# A nanobody against NapD, replacement by replacement

The starting design is a nanobody (VHH) modelled against the NapD protein of Bacillaceae.

Target sequence: MVISSFIAEFTQKERERVRTELEEFSGVEIHKVIDNTKFILTLEKRTLDESYKTADRMSKISGLTHLCLVYTNFEDEVAGHSQAET

Starting nanobody: QVQLVESGGGLVQAGDSLRLSCAASGRTSHLKQMAWFRQAPGKEREFVAAIILDSGTTYYADSVRGRFTISKDNAKNTVNLRMNSLKSEDTAIYYCAAASFVAEIYPSPSGVYGYWGQGTQVTVSS

A model of the two together, with the target as the first chain:
């Protein structure tokens, strides 16, 4: 299983609409609300490809002004292993 | 819909420079990040460079760092790749790619990008 972390931004008046639409995606959990304009959320999927395709779909939610993938726990190999291996 | 069109590819000698351009058209306001990938015959497509369109932040594969430069122009609809000190190993089809969200994972995986150009061939001879 792959867990990815995102920051989602929206205007205050769109918060509940954005929350509702995000929570319709399988594997999404909203963990924190910052300044009533941002969610900190995680997405759990079986594969990286499913995670990226889901993120593309989430990015199109009406009222969402920004979506940033900030971390994925899958195998660290993308973030560091190839640099360390020389 | 978004269309990406690469240009500037060609045949050059080792040590030469080339400049690739990628023009984005259509509904480009949703694009947040653009990148170059390349694919040599018989190999997997590999990341070359990326730029976050809003901030101008750039990322490079280790194999090209210091030789290649990704940049955007003021219109935000065109992204360029300046390739200096070209080597035969740089021979590949170069693809422009774009994503509707920002990924702060280095190097960015190809699956992040939902829009792709048709590619432009770069051939570096000895």
């Amino acid at each position: 299983m792959v867990i990815s972390s995102f920051i989602a931004e929206f205007t205050q008046k769109e918060r509940e609409r954005v929350r509702t639409e995000l929570e319709e995606f399988s594997g999404v959990e909203i963990h924190k609300v910052i300044d009533n304009t941002k969610f900190i959320l995680t997405l759990e999927k079986r594969t990286l490809d499913e995670s990226y395709k889901t993120a593309d779909r989430m990015s199109k939610i009406s009222g969402l002004t920004h979506l940033c993938l900030v971390y994925t726990n899958f195998e660290d190999e993308v973030a560091g292993h190839s640099q360390a291996e020389t | 819909q978004v269309q990406l069109v690469e240009s500037g590819g060609g045949l050059v000698q080792a040590g030469d420079s080339l400049r690739l351009s990628c023009a984005a058209s259509g509904r480009t306001s949703h694009l947040k990040q653009m990148a170059w990938f390349r694919q040599a015959p018989g190999k997997e497509r590999e990341f070359v460079a990326a730029i976050i369109l809003d901030s101008g932040t750039t990322y490079y594969a280790d194999s090209v760092r210091g030789r290649f430069t990704i940049s955007k122009d003021n219109a935000k609809n065109t992204v360029n790749l300046r390739m200096n000190s070209l080597k035969s190993e740089d021979t590949a089809i170069y693809y422009c790619a774009a994503a509707s969200f920002v990924a702060e994972i280095y190097p960015s995986p190809s699956g992040v990008y939902g829009y792709w150009g048709q590619g432009t061939q770069v051939t570096v001879s000895s």

Numbering runs sequentially along each chain, without an antibody scheme. Every structure and binding outcome here is computed, and none is measured.

The nanobody meets NapD through its CDR3 loop. Binder V102 and E104 form backbone hydrogen bonds with a target strand, V102 to L67 and L69 and E104 to L69, while binder A103 and I105 rest against that strand. Binder F101 lies between the strand and a helix carrying target A55 and D56. Binder P109 and V112 cover target Y52 on the same helix.

Each mutant is compared with the template, the best design so far, and its replacements carry forward only if it becomes the new template.

## S100W

Bottom line on S100W: much poorer predicted binding. Binder S100 only grazes target D56 and S59, and with tryptophan there is no reliable pose. The large indole probably lacks room beside the helix.

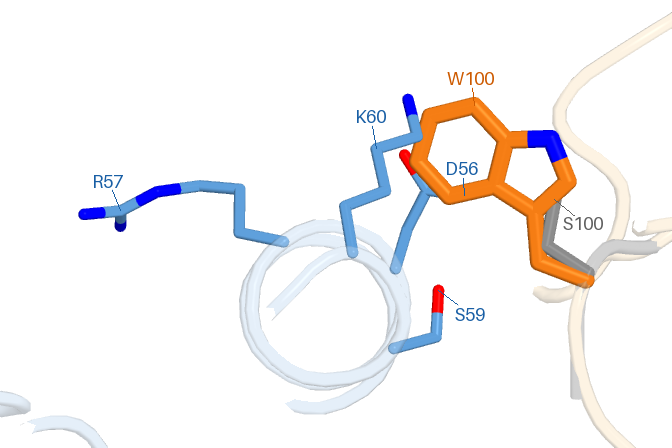
S100W overlaid on the template's pose near target D56, S59 and K60, with the old side chain gray, the new one orange and target residues blue. Dashes in these pictures mark polar contacts in a single prediction; the description keeps to bonds found in a majority of the models.

## F101T

The F101T change is predicted to hurt binding badly. The phenylalanine contacts target A55, D56, L67 and L69, whereas the mutant cannot be placed with confidence. Small, polar threonine probably cannot span helix and strand.

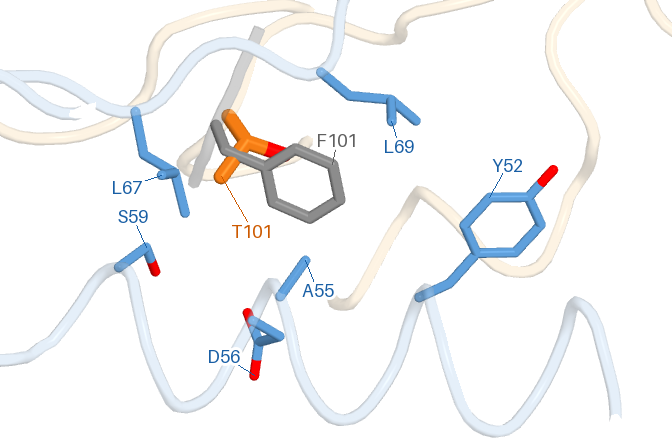
F101T overlaid on the template's pose, with target A55, D56, L67 and L69.

## S100G

For predicted binding, S100G is about neutral. The pose shifts, and glycine keeps a faint contact with target S59 while losing the one with D56. The serine hydroxyl apparently contributes little in this template.

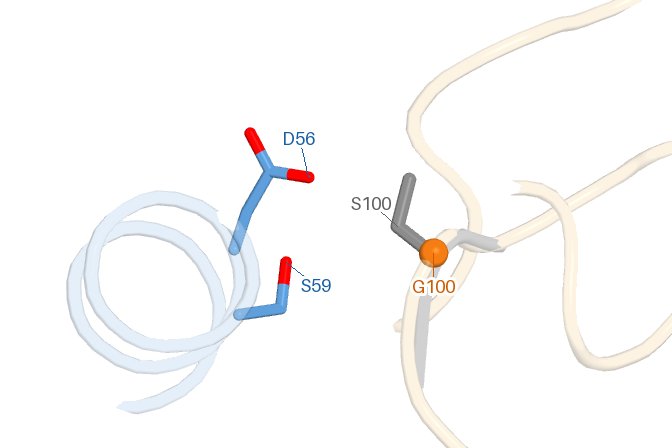
S100G beside target D56 and S59.

## A103L

The verdict on A103L is far weaker modelled binding. Alanine sits against target L69, and leucine leaves no dependable pose. Both are nonpolar, so size is the likely problem.

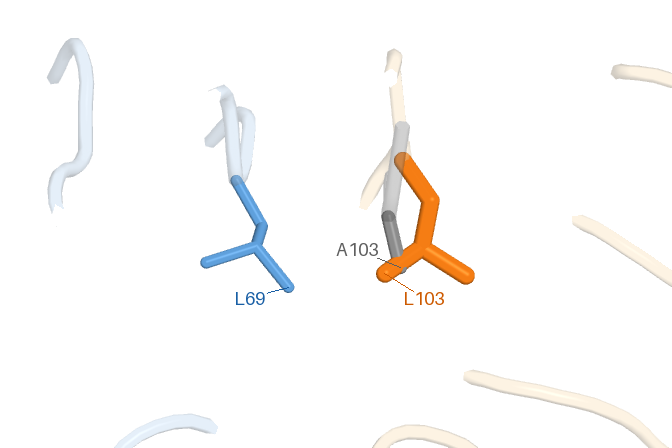
A103L beside target L69.

## I105N

The I105N change helps predicted binding, and this mutant becomes the template. Isoleucine leans on target L69 and T72, whereas asparagine hydrogen-bonds to the backbone of target V70. An amide plausibly suits the strand's exposed polar backbone.

As the pose shifts, binder E104 loses its contact with target C68 and its bond to L69. Binder Y106 now settles against target L69 and Y71 and bonds to the T72 backbone, so the gain may reflect the whole rearrangement.

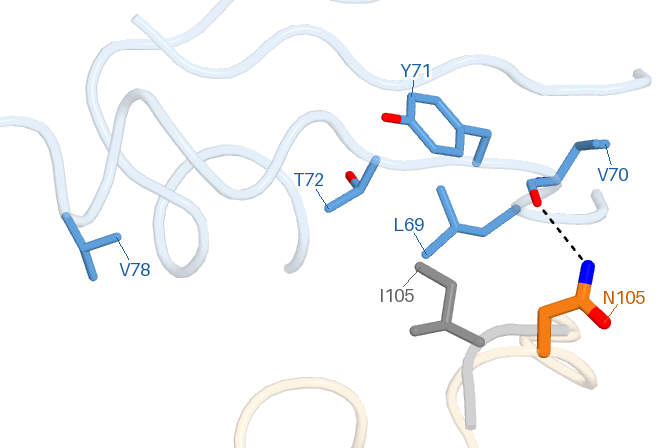
I105N with target L69, V70, Y71 and T72.

## G111F and V112I

For modelled binding, G111F with V112I is very harmful. In the template, binder G111 skims target Y52 and binder V112 presses against it. The mutant has no convincing pose, which suggests crowding, though either replacement could be responsible.

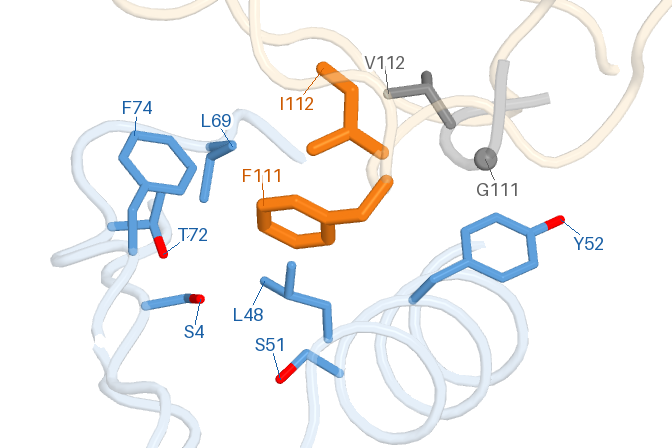
G111F and V112I near target L48, S51 and Y52.

## Y106L and Y115Q

The net result of Y106L with Y115Q is poorer predicted binding. Leucine retains contact with target T72 but gives up L69, Y71 and the backbone bond. Glutamine loses the bond from binder Y115 to target K60, and binder S100 loses one to target S59. This pair cannot separate the costs.

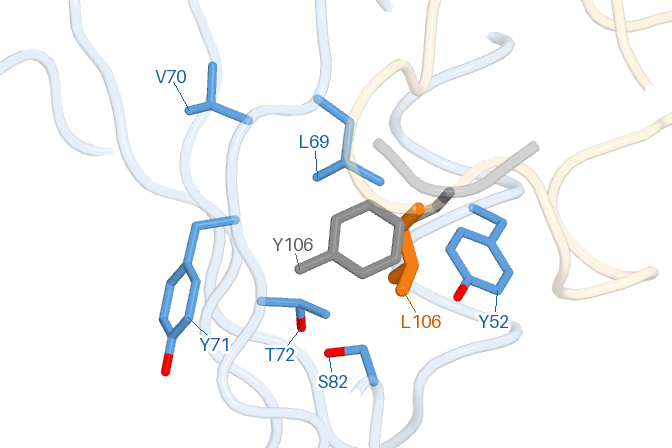
Y106L with target L69, Y71 and T72.

## Y115F

The Y115F change sharply hurts predicted binding. It removes the hydroxyl that can bond to target K60, and no trustworthy pose remains. That bond may matter in this particular template, but one contact hardly explains so large a drop.

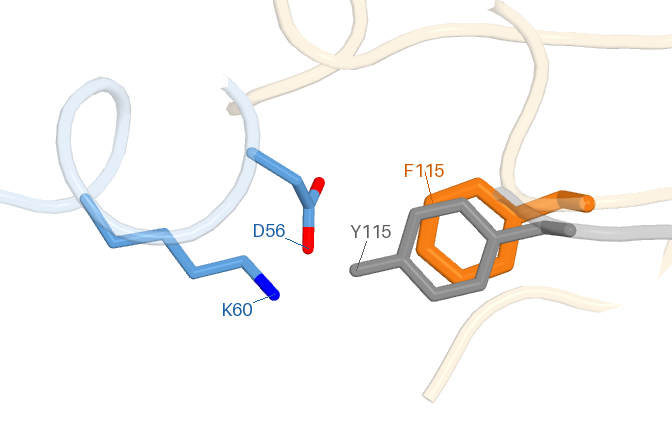
Y115F near target D56 and K60.

## Y106M

For computed binding, Y106M is harmful. Methionine touches target T72 and V78 but loses L69, Y71 and the bond to the T72 backbone. Like leucine, it lacks the ring and hydroxyl that seem to suit this site.

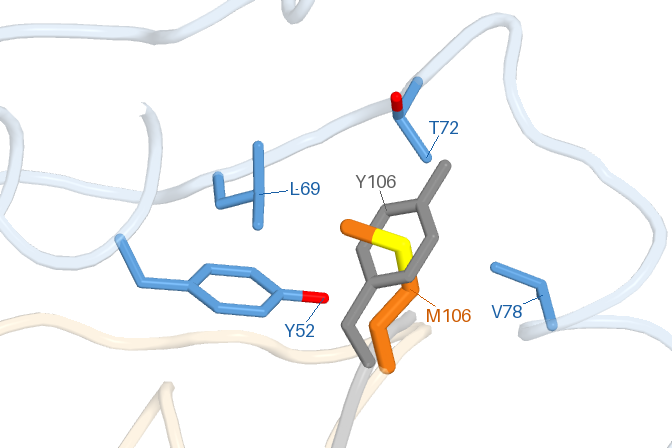
Y106M with target L69, T72 and V78, the old binder overlaid on the new pose.

## F101I

Bottom line on F101I: far poorer expected binding. In this template, phenylalanine reaches target Y52 as well as A55, D56, L67 and L69. Isoleucine, like threonine, yields no reliable pose, suggesting that the ring's shape and reach matter beyond hydrophobicity.

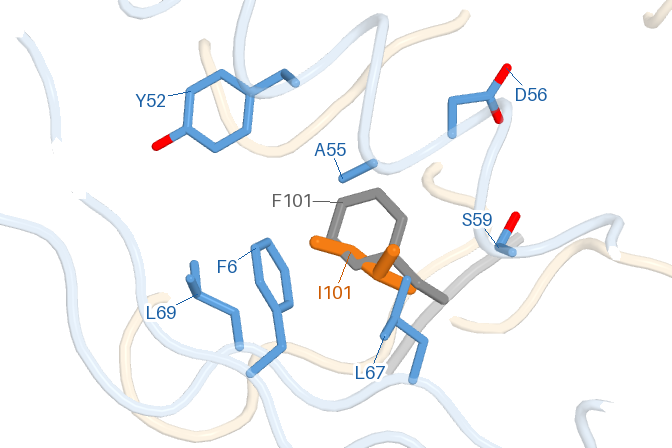
F101I among target Y52, A55, D56, L67 and L69.

## S100T and V102I

Together, S100T and V102I help predicted binding and give the next template. Threonine keeps serine's side-chain bonds to target D56 and S59, though a backbone bond to S59 goes. Isoleucine preserves the strand pairing and contact with target C68 but leaves H66, which gains a bond from binder D54 in CDR2. The branched side chains may steady the loop, but neither can take sole credit.

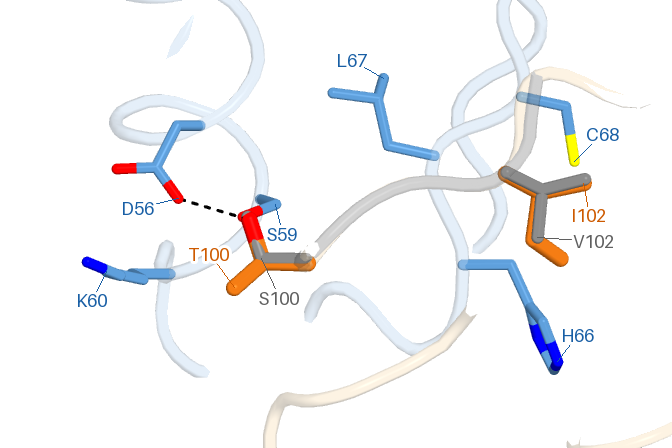
S100T and V102I with target D56, S59, H66, L67 and C68.

## P109A

For predicted binding, P109A is beneficial, and it joins the template. Proline rests on target Y52, while alanine only brushes it in this mutant. The contacts do not explain the gain.

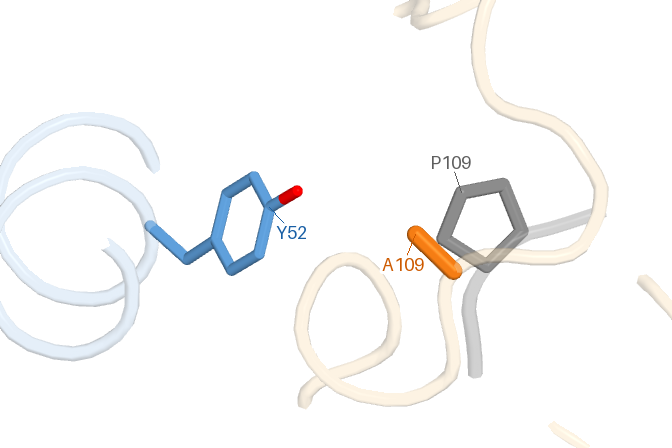
P109A beside target Y52.

## Y59M and G114S

The outcome of Y59M with G114S is improved modelled binding, and both carry forward. Neither old residue has a consistent target contact. Now binder M59, in CDR2, lies against target loop residue A84, and binder S114 bonds to target D56. Either addition may help, and the gain comes despite binder Y115 losing its bond to target K60.

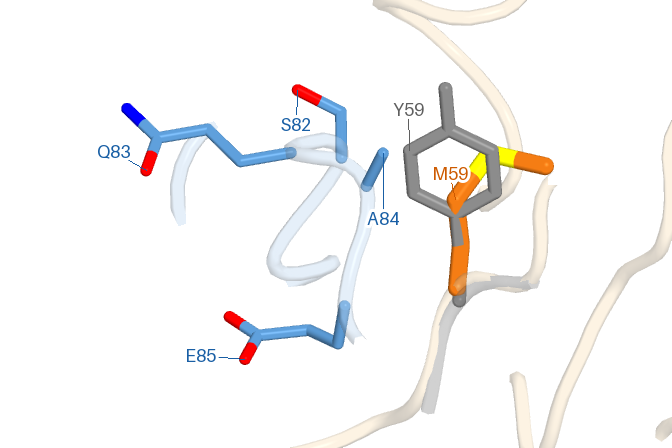
Y59M near target S82, Q83, A84 and E85.

## Y115S

The Y115S change is roughly neutral for predicted binding, so the template stays. Tyrosine by now only grazes target K60, and serine makes no lasting contact in the shifted pose. With the hydrogen bond already gone, there is probably little to lose.

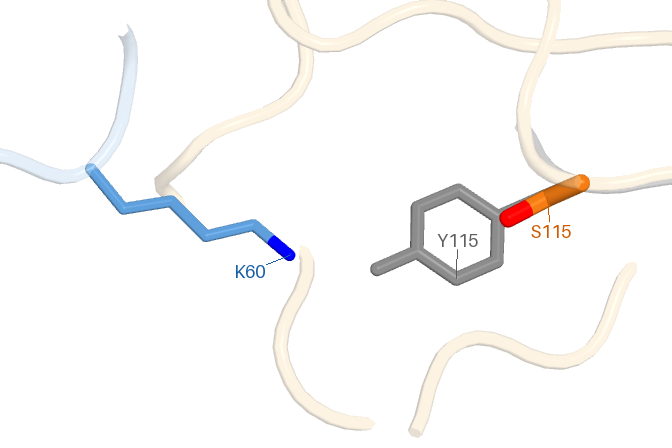
Y115S beside target K60.

## S114N and Y115V

For expected binding, S114N with Y115V is severely harmful. Serine bonds to target D56 and tyrosine skims K60, but the mutant has no credible pose. The tolerance of Y115S casts suspicion on the longer asparagine, although branched valine could also disturb the loop.

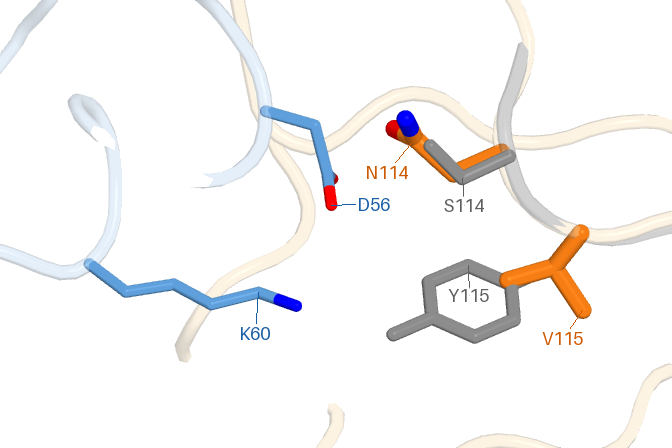
S114N and Y115V overlaid on the template's pose, with target D56 and K60.

## T100S and A109D

Bottom line on T100S with A109D: poorer computed binding. In a shifted pose, serine still bonds to target D56 but holds S59 through a backbone bond. Aspartate keeps the packing that alanine now has against target Y52 and adds a hydrogen bond, while binder Y115 regains its bond to target K60. Partly burying a charge, or losing threonine's methyl group, may outweigh these additions.

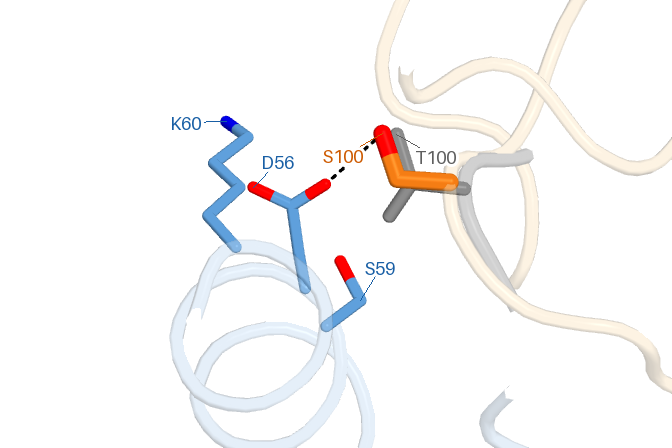
T100S with target D56, S59 and K60.

## T100Y

The T100Y change hurts predicted binding. Tyrosine trades threonine's bonds to target D56 and S59 for packing against K60. The pose shifts, bringing binder K32 against target H66 and letting binder Y115 bond to target K60, but drawing binder F101 off target Y52. As with tryptophan, bulk seems a poor fit here.

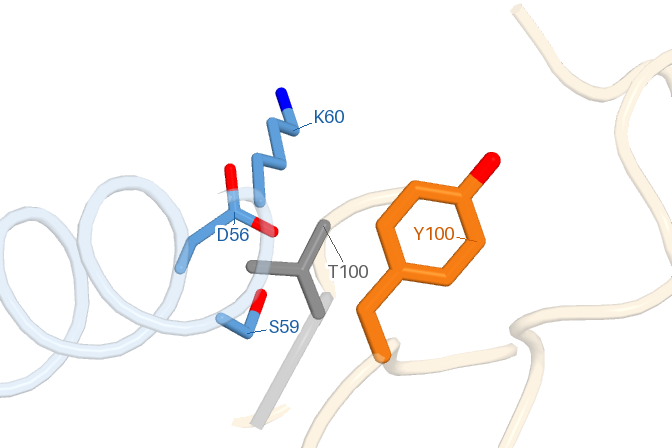
T100Y with target D56, S59 and K60.

## The final design

The best design combines Y59M, S100T, V102I, I105N, P109A and G114S. Its modelled interface is confident, and its predicted binding is far better than the starting design's.

Final sequence: QVQLVESGGGLVQAGDSLRLSCAASGRTSHLKQMAWFRQAPGKEREFVAAIILDSGTTMYADSVRGRFTISKDNAKNTVNLRMNSLKSEDTAIYYCAAATFIAENYPSASGVYSYWGQGTQVTVSS

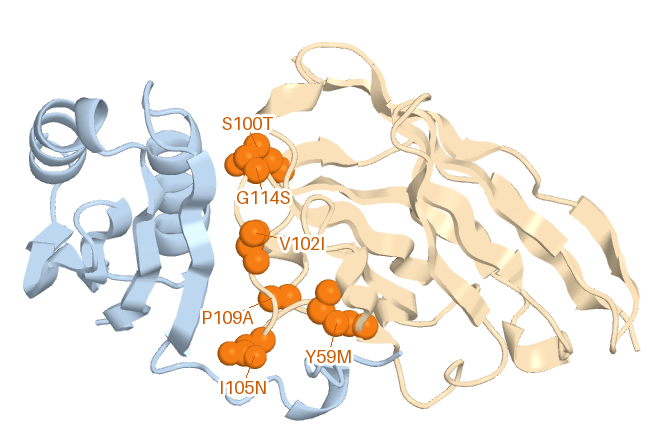
The final complex, with the target pale blue, the binder pale orange and side chains that differ from the start as orange spheres.

## What NapD wants from a binder

The predictions favor a CDR3 that pairs with the target strand while covering the neighboring helix. Along the strand, binder I102 supplies backbone bonds to target L67 and L69, and binder position 103 stays small. The amide of binder N105 and the tyrosine at 106 bond to the backbones of target V70 and T72, respectively. The aromatic ring of binder F101 bridges strand and helix.

Along the helix, the favored designs place small hydroxyl side chains at binder 100 and 114, facing target D56, and compact nonpolar ones at binder 109 and 112, against target Y52. Binder H30, K32, D54 and M59 add contacts from the other loops, though none is tested alone.

The predictions argue against large aromatics at binder 100, leucine at 103, joint enlargement of 111 and 112, and removing the rings at 101 or 106. Binder Y115 is safest retained, since its tolerance of replacement appears to depend on the surrounding design.